The target is a HepT-like domain-containing protein.

Target sequence: MANVKDKIFAELDNIERVLIELKKAKNRKTKELVVLVGIGAFLQNIYTGMENIIKQFLLHQNIPIPESSTWHKDLLNLAVERNIISKKTYDRIGKYLVFRHFFAHAYGFLIDEKKLKPLMEDISKDYSEFKGEINQYLLKLKE

Starting binder: SKRDKFLSILSSAASFFRSQNSDDADFLFNVLKLIAEAVPTRDNLDEAIGIVISILDVFSSKFPDRESVDKFKDSLKRLRDQ

Here is the predicted structure of the unmutated complex.
Amino acid sequence: MANVKDKIFAELDNIERVLIELKKAKNRKTKELVVLVGIGAFLQNIYTGMENIIKQFLLHQNIPIPESSTWHKDLLNLAVERNIISKKTYDRIGKYLVFRHFFAHAYGFLIDEKKLKPLMEDISKDYSEFKGEINQYLLKLKE
Amino acid sequence: SKRDKFLSILSSAASFFRSQNSDDADFLFNVLKLIAEAVPTRDNLDEAIGIVISILDVFSSKFPDRESVDKFKDSLKRLRDQ
Repeated sequence: MANVKDKIFAELDNIERVLIELKKAKNRKTKELVVLVGIGAFLQNIYTGMENIIKQFLLHQNIPIPESSTWHKDLLNLAVERNIISKKTYDRIGKYLVFRHFFAHAYGFLIDEKKLKPLMEDISKDYSEFKGEINQYLLKLKE
Repeated sequence: SKRDKFLSILSSAASFFRSQNSDDADFLFNVLKLIAEAVPTRDNLDEAIGIVISILDVFSSKFPDRESVDKFKDSLKRLRDQ
């Protein structure tokens, strides 16, 4: 119990550190391609942090981590099934998974501020809702 | 030049990440390659160096050999200070 809480809090702290870096990049008056690539990398890192939190809960409960070619999506589905996150939060954070597939697959070559804008504008609110549900789940865990 | 040194550090870091056999390393390899392609057209080299330092910093804990990642960060910090 204490070990999983420590791991969860460490992941939350890491995400919040990356949000500071994302905010700096987001607030630049002009966003040249290097800045947009940086924002994409920060969004990717934040999303992976959310997945790592879900994985820690599943590992603590001895639930196997999905390993199929669709494991990212399967992980989020399992998180909803296990009430780690709500369907609403699933829908909100799923757009970062879609972005991750696009960014990784396209090698960032087609990265576009119009595609990034809704993501970088929403990420703080989406993270806050995710964090709130993670904290509620932690309170439900027994000893 | 400062630009040539930056591109050299990016090339070395990309080669390191290509060798690491992980999803995070594959991602970083592609990010560094994309930045290297963009830098020749940039007016503000120090901004590009700063972005790469930040990227390496947020990803360094993902790698068993974070000491190598930290060395790339340090090289970039020294280059920025020139």

All structures and binding effects here are model predictions, and experiments might show something different.

## Trial 1: D23N, F27V

In binder helix 2, Asp23 grazes target Arg100, and Phe27 rests against target Ala41, Gln44 and Phe103. The D23N/F27V mutant should bind far less avidly than the starting design, which remains the current lead. No reliable pose emerges, so neither edit can be singled out.

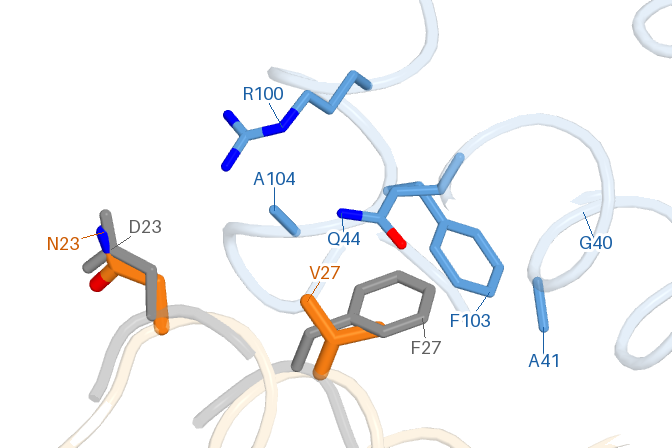
F27V and D23N near target Ala41, Gln44, Arg100 and Phe103, with old side chains gray, new ones orange and target residues blue. These views use one predicted model apiece and draw its polar contacts as dashes; the description keeps to bonds found in a majority of the models.

## Trial 2: L34M, E47D

Binder Leu34 contacts target Val37 and Gly108. Glu47, in binder helix 3, forms a salt bridge with target Arg28 and touches Val35. The predicted effect of L34M/E47D is to reduce binding. The variant cannot be placed with confidence, but the shorter aspartate may reach Arg28 less easily.

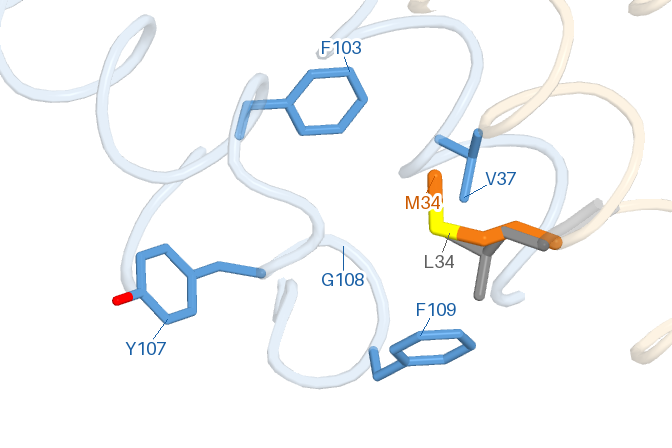
L34M beside target Val37, Tyr107 and Gly108.

## Trial 3: F27L, V58F

Binder Phe27 lies against target Ala41, Gln44 and Phe103, and binder Val58 against target Val18 and Phe42. The F27L/V58F variant's engagement likely fades sharply. Its pose is uncertain, though phenylalanine could crowd the space that valine fills.

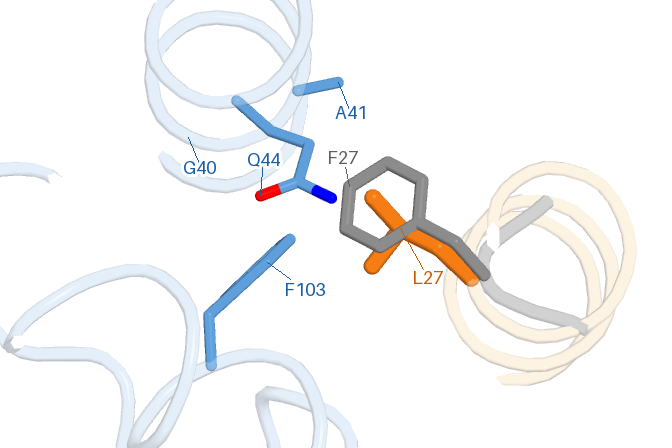
F27L, overlaid on the earlier design's pose, near target Ala41, Gln44 and Phe103.

## Trial 4: F27D, N30E, V58I

Binder Phe27 and Val58 change again, along with Asn30, which touches target Tyr107. The computed verdict on F27D/N30E/V58I is greatly reduced binding. There is no dependable pose. Placing two new carboxylates near the target's aromatic rings may cost them favorable contact with water.

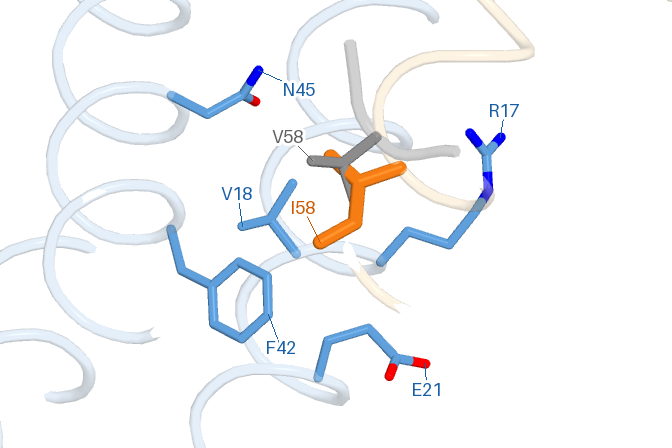
V58I near target Val18, Phe42 and Asn45.

## Trial 5: F27L, E47Q

These edits replace the binder's ring beside target Phe103 and its charged partner for target Arg28. For F27L/E47Q, the predicted strength of binding shrinks. Losing the salt bridge could contribute, but no trustworthy pose is available to check this.

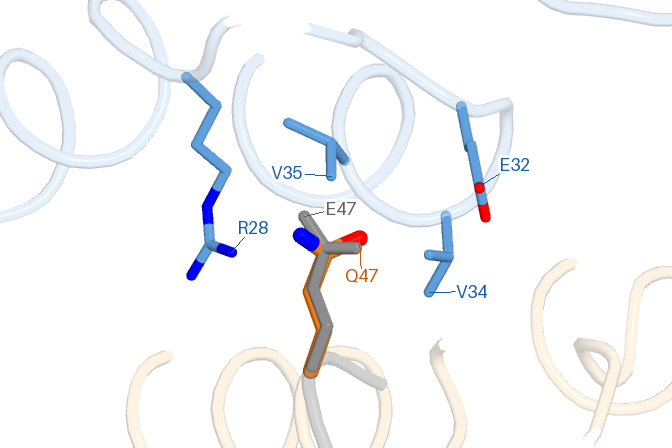
E47Q beside target Arg28, Glu32 and Val35.

## Trial 6: V31R, L34K, E47D

Binder Val31 and Leu34 both cover target Val37, while binder Glu47 pairs with target Arg28. The V31R/L34K/E47D mutant should bind much less avidly than the current lead. Its placement is unresolved, but two long, charged side chains probably suit the nonpolar patch around Val37 poorly.

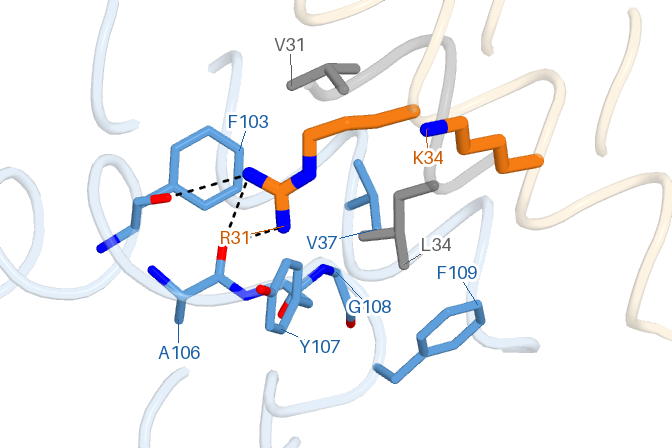
V31R and L34K near target Val37, Phe103 and Tyr107.

## Trial 7: F27I, E47L, I55N

Binder Phe27 and Glu47 change together with Ile55, which sits over target Gly38, Ala41 and Phe42. The F27I/E47L/I55N variant's engagement likely remains steady, and the starting design stays the current lead.

The binder shifts. Its Ile27 meets target Gln44 and Arg100, its Leu47 stays against target Arg28 and Val35, and its Asn55 hydrogen-bonds to target Asn45. Further hydrogen bonds to target Trp71 and the Phe103 backbone may offset losses, including binder Arg42's salt bridge to target Glu32.

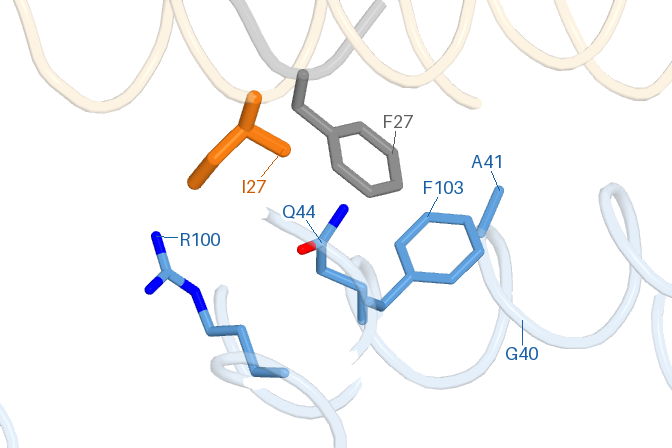
F27I near target Gln44, Arg100 and Phe103.

## Trial 8: F27W, V31N

Binder Phe27 and Val31 both lean on target Phe103. The expected effect of F27W/V31N is to reduce binding severely. No clear pose results. Tryptophan's bulk and asparagine's polarity beside target Val37 are both plausible causes.

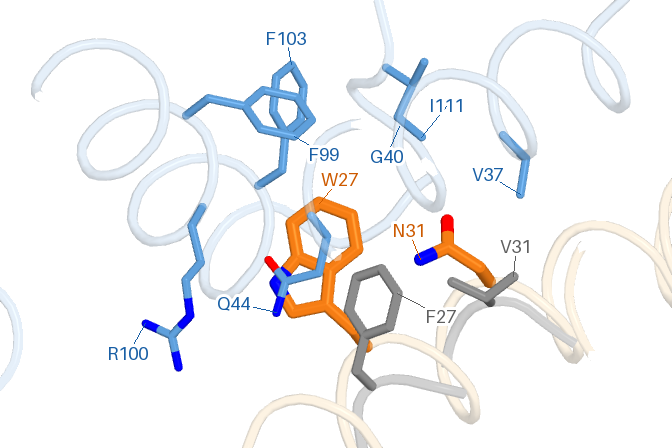
F27W and V31N near target Val37, Gln44 and Phe103.

## Trial 9: V31T, R42Q

Binder Val31 touches target Val37 and Phe103. Arg42, in the binder's loop, pairs with target Glu32 and rests on Val34. The computed verdict on V31T/R42Q is greatly improved binding, and both edits enter the current lead.

Thr31 makes only faint contact. Gln42 hydrogen-bonds to target Glu32 and still touches Val34, while binder Asp43 and Asn44 gain backbone hydrogen bonds to Glu32. This network may hold the carboxylate better than the salt bridge does, although the two edits are not tested separately.

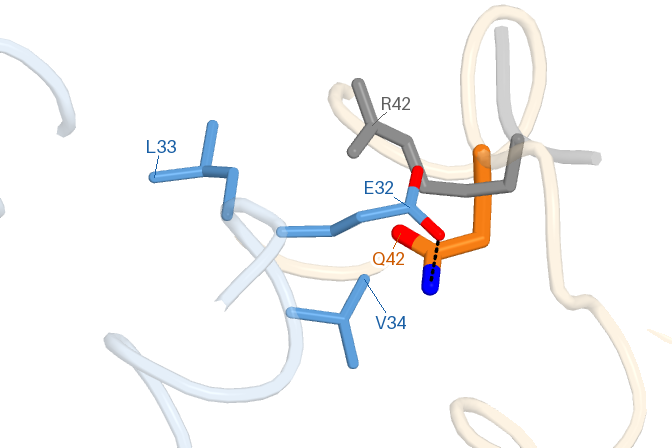
R42Q beside target Glu32, Leu33 and Val34.

## Trial 10: F27Y, L34Y, D43N

Binder Phe27 contacts target Ala41, Gln44 and Phe103, binder Leu34 touches target Val37, and binder Asp43 sits near the like-charged target Glu32. For F27Y/L34Y/D43N, the predicted strength of binding persists, and the edits are not kept.

Tyr27 retains only Gln44, Tyr34 spreads across target Leu33, Val37, Tyr107 and Gly108, and Asn43 keeps the backbone hydrogen bond without the repulsion. Gains and losses may cancel.

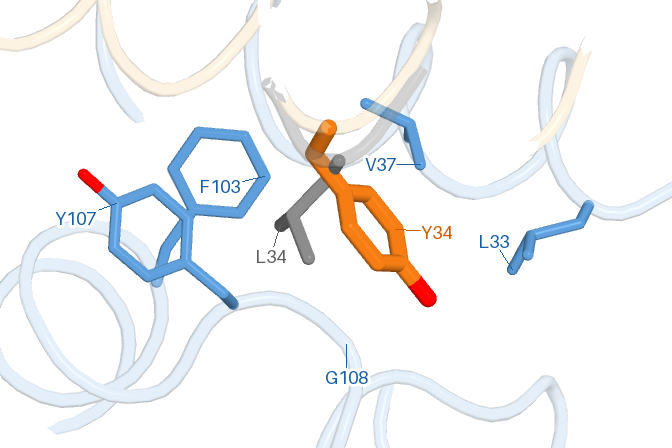
L34Y against target Leu33, Val37, Tyr107 and Gly108.

## Trial 11: S54G, V58M

Binder Ser54 hydrogen-bonds to target Glu21, and binder Val58 nestles among target Val18, Glu21 and Phe42. The S54G/V58M mutant should bind far less avidly than the current lead. With no reliable pose, the reasons are tentative: glycine removes the hydroxyl and may loosen the helix, while methionine may fit poorly.

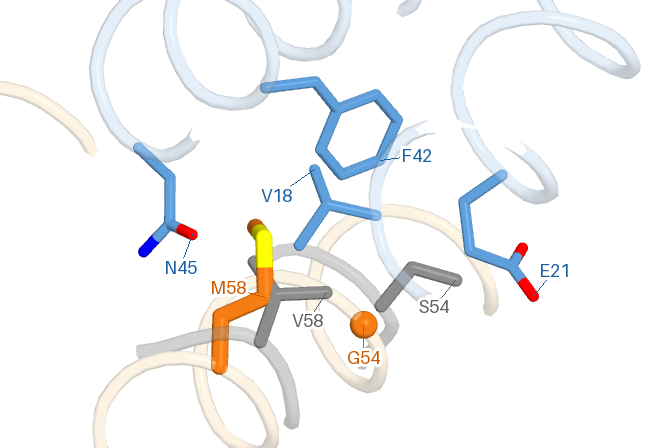
V58M and S54G near target Val18, Glu21 and Phe42.

## Trial 12: Q42G, V58A

Binder Gln42 holds target Glu32, and binder Val58 covers target Val18 and Phe42. The modelled effect of Q42G/V58A is to reduce binding sharply. Gly42 makes no lasting contact, and the loop's backbone bonds to Glu32 disappear, though binder Asn44 forms another hydrogen bond to it. Ala58 contacts only target Asn45. Trimming probably weakens both sites.

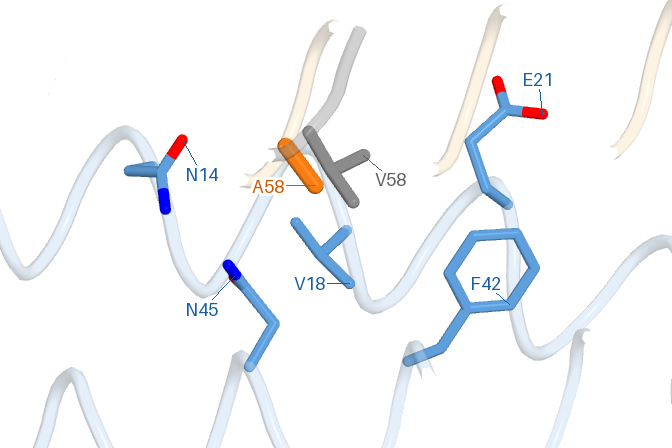
V58A near target Val18, Phe42 and Asn45.

## Trial 13: D23E, S60R

Binder Asp23 only brushes target Trp71 and Arg100, and binder Ser60 has no stable target contact. The D23E/S60R variant's engagement likely intensifies, making it the current lead.

Glu23 forms a salt bridge with target Arg100 and hydrogen-bonds to Trp71 and His72, while binder Arg60 finds no steady partner. Glutamate's extra reach is the likelier explanation, though an indirect effect of S60R remains possible.

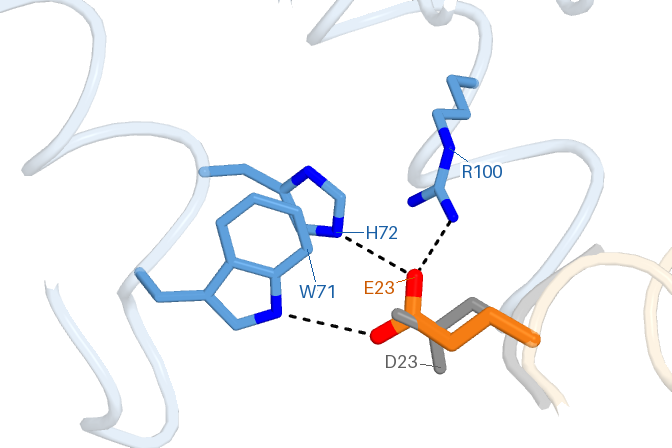
D23E beside target Trp71, His72 and Arg100.

## Trial 14: F27N, T31V, S54R

Binder Phe27 lies on target Ala41, Gln44 and Phe103, binder Thr31 skims target Val37, Ala41 and Phe103, and binder Ser54 hydrogen-bonds to target Glu21. The computed verdict on F27N/T31V/S54R is improved binding, and all three edits carry forward.

Asn27 touches only Gln44, Val31 settles against Ala41 and Phe103, and Arg54 forms a salt bridge with Glu21. Binder Asn30 also gains a hydrogen bond to the target's Phe103 backbone. Together, these gains may outweigh the loss of the ring.

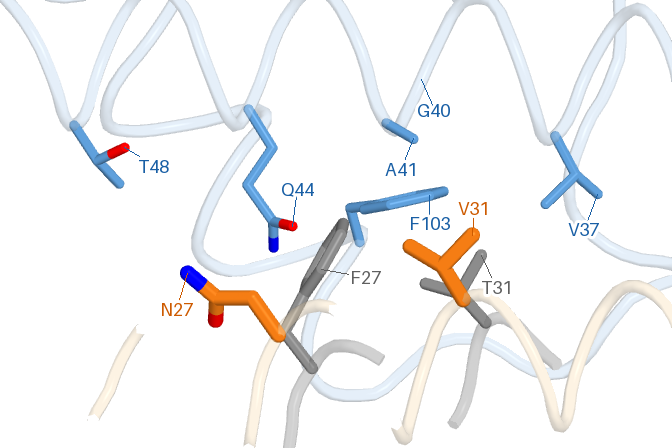
F27N and T31V near target Ala41, Gln44 and Phe103.

## Trial 15: L34T, V58W, F59S

Binder Leu34 now contacts target Val37, Phe103 and Tyr107. Binder Val58 covers target Val18, Glu21 and Phe42, and binder Phe59 grazes target Gln44 and Asn45. For L34T/V58W/F59S, the predicted strength of binding shrinks greatly.

Thr34 loses Phe103, Trp58 trades Glu21 and Phe42 for target Asn14 and Asn45, and Ser59 has no lasting contact. Trp58's hydrogen bond to Asn45 apparently cannot make up for the disturbed nonpolar packing.

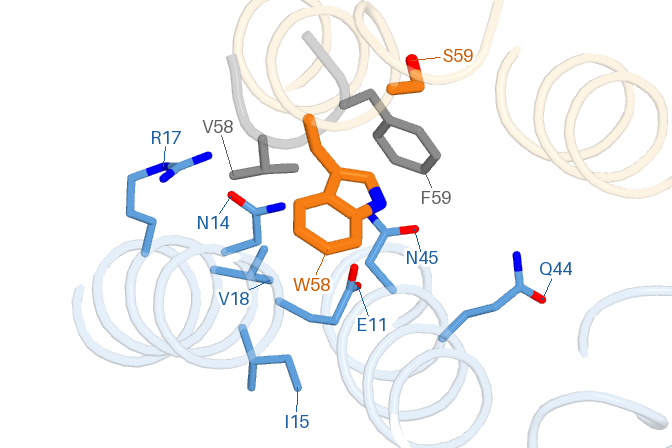
V58W and F59S near target Asn14, Val18, Gln44 and Asn45.

## Trial 16: Q42M, A48L

Binder Gln42 hydrogen-bonds to target Glu32, and binder Ala48 abuts target Val34. The Q42M/A48L mutant should bind much less avidly than the current lead. No convincing pose is found. Methionine cannot donate glutamine's hydrogen bond, and leucine may crowd Val34.

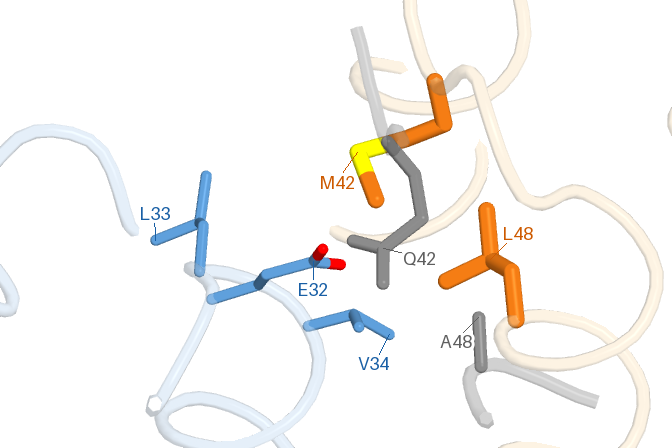
Q42M and A48L beside target Glu32, Leu33 and Val34.

## Trial 17: E23D, Q42G

Binder Glu23 pairs with target Arg100, and binder Gln42 contacts target Glu32 and Val34. The E23D/Q42G variant's engagement likely fades steeply. Asp23 merely brushes target Trp71, and Gly42 hardly reaches Glu32. Both residues appear too short to keep their polar links.

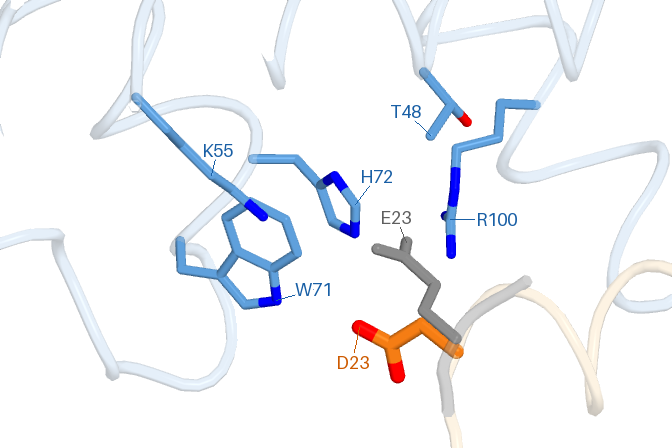
E23D near target Trp71, His72 and Arg100.

## The final design

The best design comes from trial 14 and is predicted to bind far better than the start, with a confidently modelled interface. It carries D23E, F27N, R42Q, S54R and S60R, with position 31 back to valine.

Final binder: SKRDKFLSILSSAASFFRSQNSEDADNLFNVLKLIAEAVPTQDNLDEAIGIVIRILDVFRSKFPDRESVDKFKDSLKRLRDQ

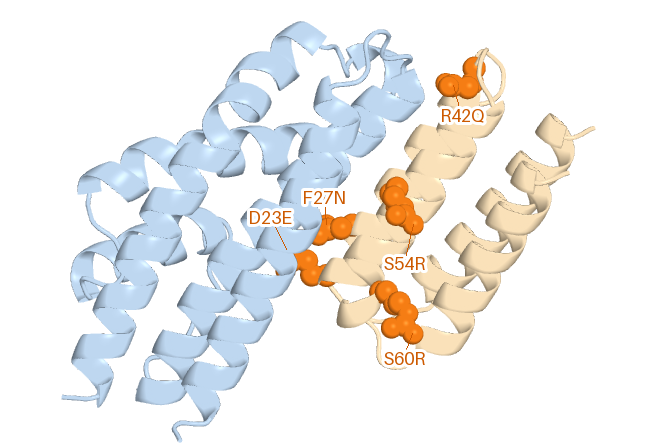
The final complex, with the target pale blue, the binder pale orange and side chains that differ from the start as orange spheres.

## What this target wants

The predictions favor a nonpolar core of modest side chains. Binder Val31, Leu34 and Ile35 cover the patch around target Val37 and Phe103. Binder Ala48, Ile51, Ile55 and Val58 follow the target surface from Val34 to Phe42 and Val18.

Around that core, they favor polar side chains that reach the target's charges: binder Glu23 for target Arg100, Gln42 and the neighboring backbone for Glu32, Glu47 for Arg28, and Arg54 for Glu21. Binder position 27 need not be aromatic, given suitable accompanying edits.

Because every trial combines edits, preferences at single positions remain inferences. On the binder, the predictions argue against charged residues at 31 and 34, glycine or methionine at 42, and extra bulk at 48. They also favor leaving Val58 alone, since every replacement tried, larger or smaller, accompanies a large predicted loss of binding.